User: The target is a bacterial DUF4339 domain-containing protein.

Target sequence: MPTADDVANWMFSEVKSKRWLYQDDAAFTIERQFGTAFVYENDNGNTAIGKDVLKAFRKISSDDVVWESGEKAWRLREKHDTPGRQQN

Starting minibinder: MVGLVKYLIKKYPNDATMLSDVVLAIYARIRELKKDGSKAAKKELKEAKKALKILKAYLNKVPPPKN

All structures and binding effects here are computed, and none has been tested experimentally.

In the first step, what is the impact on binding strength of L to E at binder position 59 together with V to W at position 62?

Model: Predicted binding strength decreases sharply. In helix 3, the binder's L59 rests against target F28, and both L59 and V62 make backbone hydrogen bonds to target R32. W62 reaches F28, but those bonds disappear and E59 sits near the target's E31. Charge repulsion may contribute, though the two substitutions cannot be judged separately. The starting design remains the baseline.

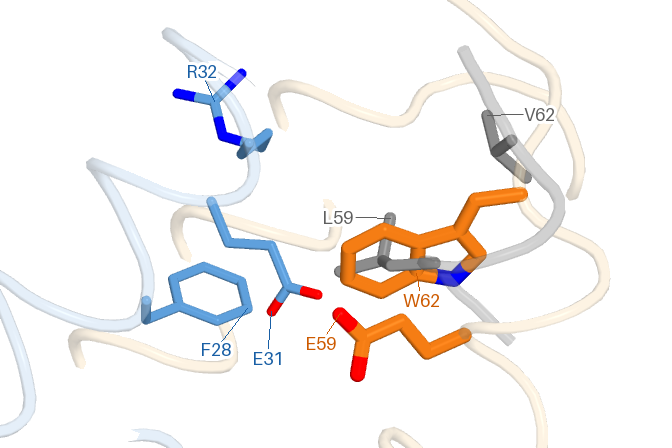
L to E at position 59 and V to W at position 62, with old side chains gray, new ones orange, and target F28, E31 and R32 blue. Only one of the repeated predictions is pictured each time, with dashes for its possible hydrogen bonds; the discussion ignores those that don't recur across predictions.

User: Is binding impaired by S to E at position 20?

Model: Not at all; it is predicted to be enhanced. The binder's S20, in helix 2, touches target F28. Glutamate keeps that contact and also reaches target R32, forming a salt bridge that probably explains the gain. This variant becomes the baseline.

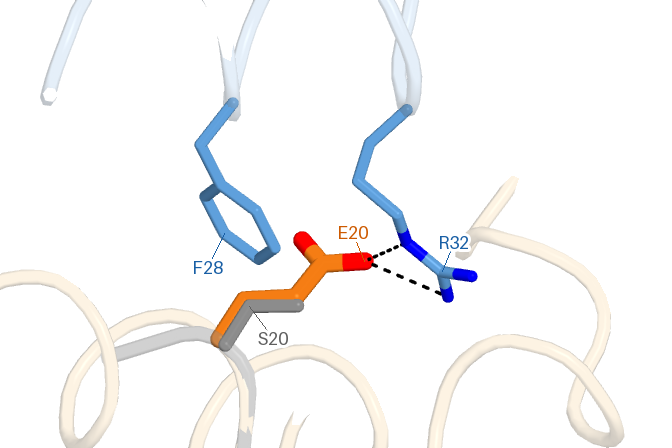
S to E at position 20, with target F28 and R32.

User: Do E to S at position 20 and K to R at position 35 make the binder less effective?

Model: Yes, less effective in the prediction. Serine gives up the salt bridge to target R32, while the binder's R35 pairs with target E71 just as lysine does. Undoing the previous gain could account for the decline, and the baseline keeps E20 and K35.

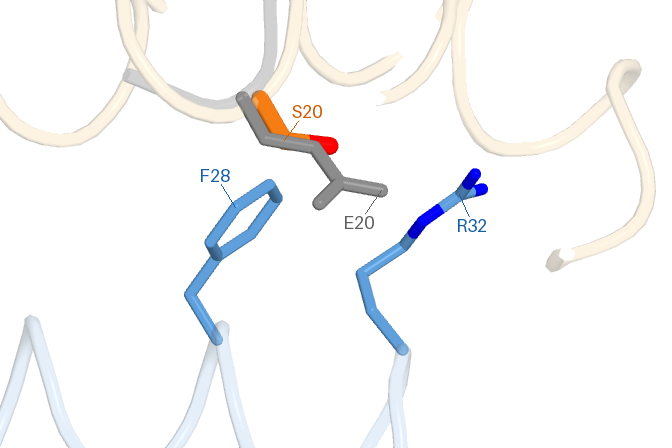
E to S at position 20, beside target F28 and R32.

User: Tell me whether E to I at position 20 gains or loses affinity.

Model: It loses a great deal of predicted affinity. Isoleucine cannot replace glutamate's salt bridge to target R32, and the variant has no reliable modelled placement. Serine also lacks that bridge yet still docks, so the branched, nonpolar side chain may itself fit poorly here. The baseline stays.

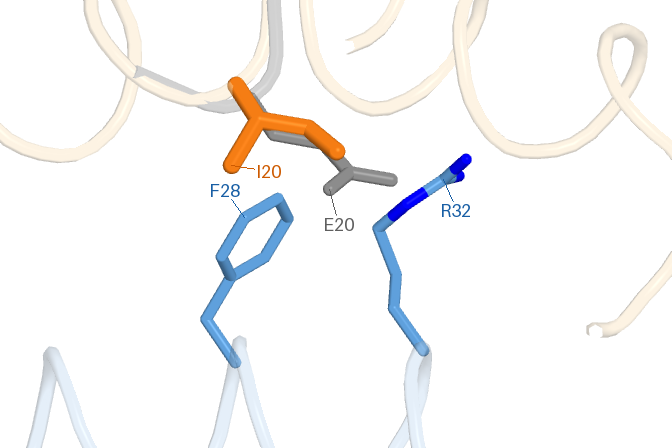
E to I at position 20, with target F28 and R32.

User: Is E to S at position 20 with P to Q at position 63 an improvement over the baseline?

Model: Yes, a large predicted improvement. The baseline's loop residue P63 only grazes target R32, whereas Q63 hydrogen-bonds to it through both backbone and side chain. The surrounding interface shifts too: binder N60 bonds to R32, binder L24 meets target F28, and binder P65 meets target E31. The binder's L59 loses its hold on F28 and R32, and the salt bridge from position 20 goes.

Because S20 restores the starting residue, the gain over the start belongs to the substitution at position 63. Removing proline's rigid ring may let the loop settle better against the target. This design, with S20 and Q63, becomes the baseline.

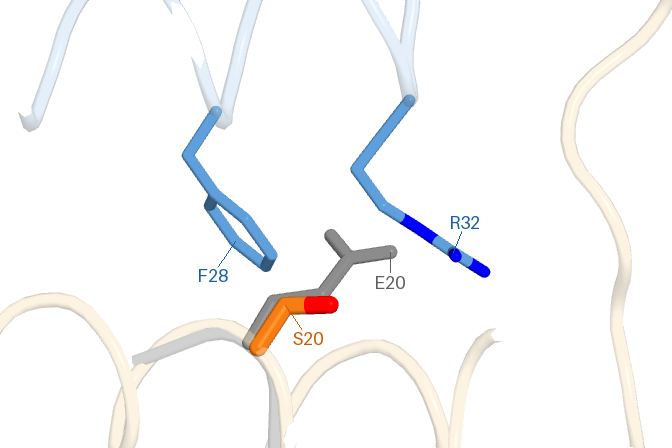
E to S at position 20, shown with target F28 and R32.

User: How do K to H at position 35 and K to R at position 66 affect binding strength?

Model: Computed binding strength is essentially unaffected. The binder's H35 scarcely reaches target E71, losing the salt bridge. Binder position 66 bonds to target T36 through the backbone, which arginine does as readily as lysine. Neither substitution is carried forward.

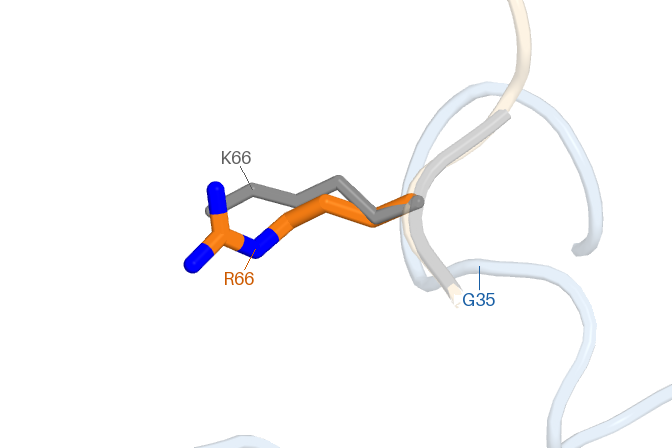
K to R at position 66, with target G35.

User: Is binding impaired by Y to R at position 27?

Model: Yes, it is predicted to be impaired. The binder's Y27, in helix 2, lies against target D24 and F28. Arginine leaves F28 and forms salt bridges with target D24 and D25, but the binder's R31 loses its own bridge to D24. Binder K56 also leaves F28, and Q63 loses its side-chain bond to target R32, although binder S20 and L59 pick up contacts there. The neighboring arginines may compete for the same acidic patch. The baseline keeps Y27.

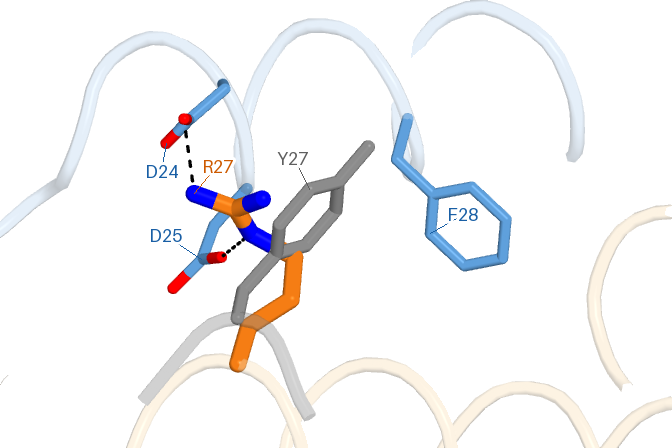
Y to R at position 27, with target D24, D25 and F28.

User: Do R to P at position 31 and L to S at position 59 render the binder less effective?

Model: Yes, far less effective by prediction, with no dependable bound arrangement. In the baseline, binder R31 leans on target Y22 and forms salt bridges with target D24 and D25, while L59 only brushes the target. Proline removes that charge and may distort helix 2, but this step cannot separate its effect from serine's. Both are dropped.

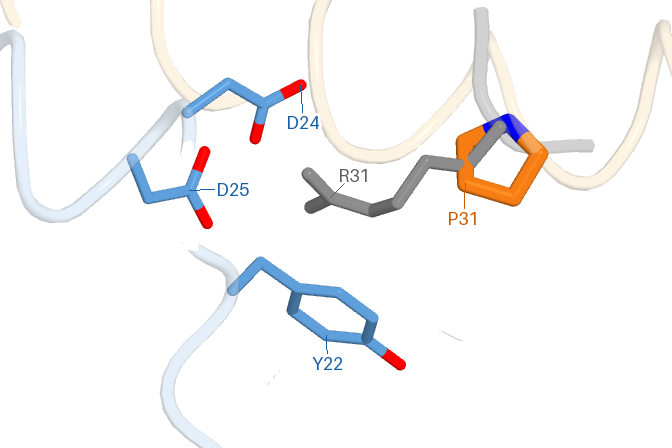
R to P at position 31, overlaid on the baseline pose, with target Y22, D24 and D25.

User: Does the variant with R to H at position 31 gain or lose affinity?

Model: It loses much of its predicted affinity. Histidine still touches target Y22 and hydrogen-bonds to target D24, but the salt bridges to D24 and D25 vanish, as does binder Q63's side-chain bond to target R32. A shorter, mostly neutral side chain seems a poor match for this acidic patch. R31 stays.

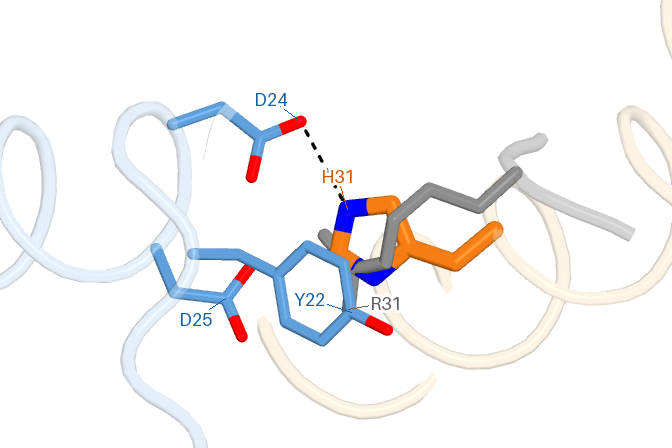
R to H at position 31, with target Y22, D24 and D25.

User: Is Y to N at position 27 an improvement over the baseline?

Model: No, it is predicted to be on par. Asparagine keeps the contact with target D24 and trades the one with target F28 for a hydrogen bond to target D25, while binder L59 settles against F28. The aromatic ring therefore appears dispensable, and a neutral polar residue is tolerated better than arginine. The baseline is unchanged.

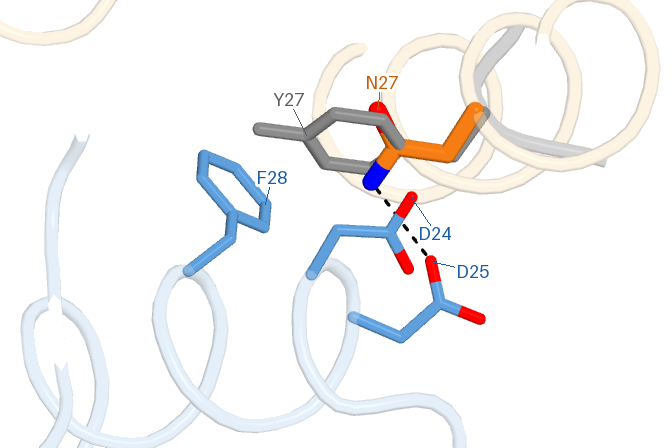
Y to N at position 27, with target D24, D25 and F28.

User: Identify the impact on binding strength of N to D at position 14 with Q to F at position 63.

Model: Modelled binding strength stays about the same. Binder position 14 lies in a loop and makes no lasting target contact with either residue. F63 loses glutamine's side-chain bond to target R32 but keeps the backbone one, and binder L59 gains contact with target F28. This suggests that replacing proline matters more than having glutamine in particular. Neither substitution is kept.

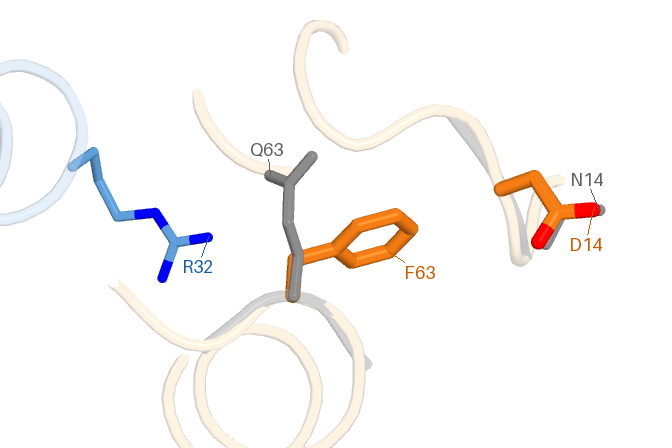
Q to F at position 63 and N to D at position 14, with target R32.

User: Is binding impaired by V to L at position 23?

Model: Yes, severely, according to the prediction. The binder's V23 sits in helix 2 against target F28, and with leucine no trustworthy pose emerges. Both residues are hydrophobic, so shape is the likelier cause. The baseline keeps valine.

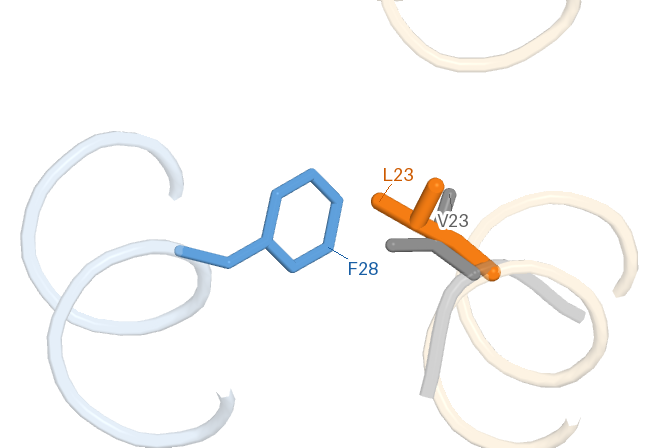
V to L at position 23, overlaid on the baseline pose, with target F28.

User: Does K to H at position 35, on its own, make the binder less effective?

Model: No, it is expected to be about equally effective. The salt bridge from binder K35 to target E71 again gives way to a glancing contact. That pairing seems to contribute little, as is common for salt bridges exposed to water. The baseline retains K35.

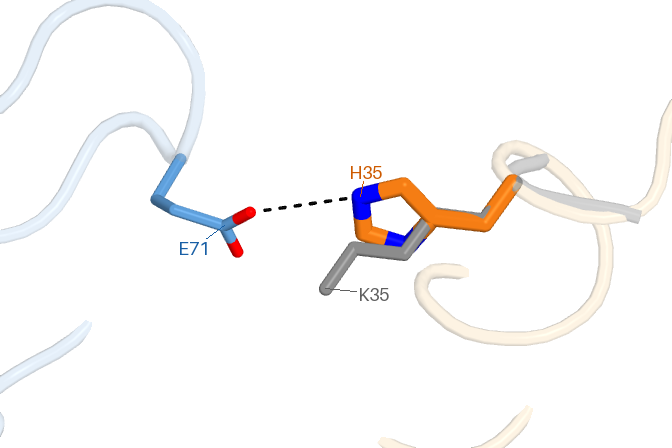
K to H at position 35, with target E71.

User: Tell me whether V to F at position 23 gains or loses affinity.

Model: It loses predicted affinity. Phenylalanine still meets target F28, but binder Y27 loses F28 and picks up target D25, while binder K56 forms a salt bridge with target E31. The larger ring may disturb the fit around F28 more than the new contacts repay. V23 stays.

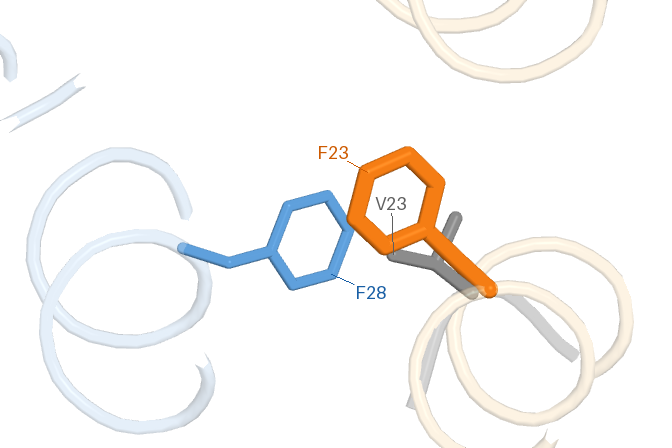
V to F at position 23, with target F28.

User: Is R to M at position 31 an improvement over the baseline?

Model: No, it is a large predicted setback, and the variant cannot be placed on the target with confidence. Methionine is long and flexible but has no charge to pair with target D24 and D25. Together with the histidine result, this points to arginine's salt bridges as the important feature. The baseline stands.

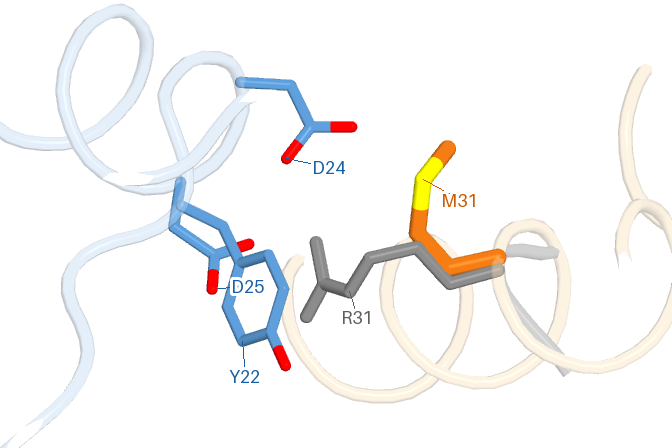
R to M at position 31, overlaid on the baseline pose, with target Y22, D24 and D25.

User: What does V to R at position 23 do to binding strength?

Model: Predicted binding strength falls steeply, leaving the bound arrangement uncertain. A long, charged side chain replaces a compact one beside target F28, and repulsion from target R32 may add to the cost. Valine's shape seems to suit this spot, though the contacts do not explain why phenylalanine is less damaging than leucine. The substitution is dropped.

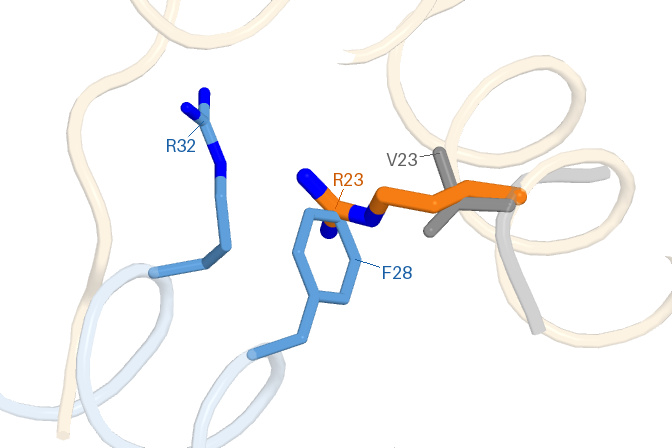
V to R at position 23, overlaid on the baseline pose, with target F28 and R32.

User: Which design comes out best, and what does this target want from a binder?

Model: The best design differs from the start only by P to Q at position 63. It is predicted to bind far better, and its interface is modelled with confidence.

Final sequence: MVGLVKYLIKKYPNDATMLSDVVLAIYARIRELKKDGSKAAKKELKEAKKALKILKAYLNKVQPPKN

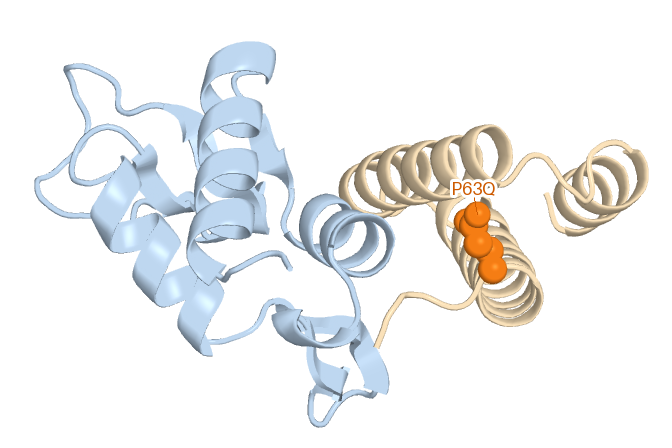
The whole final complex, with the target pale blue, the binder pale orange, and the side chain from P to Q at position 63 as orange spheres.

The predictions favor arginine at binder position 31, lying against target Y22 and pairing with target D24 and D25. They also favor compact, hydrophobic valine at position 23, which surrounds target F28 along with binder S20, L24, Y27 and K56. At position 63 they favor replacing proline while keeping a backbone bond to target R32: glutamine serves, and so does phenylalanine in the one combination tried. Glutamate at position 20 helps when P63 is present, but is untested alongside Q63.

There is room for variation at binder position 27, which accepts asparagine, at position 35, which accepts histidine, and apparently at position 66, where the contacts run through the backbone. The predictions disfavor losing the arginine at position 31, larger side chains at position 23, isoleucine at position 20, arginine at position 27, and the combination of E59 and W62.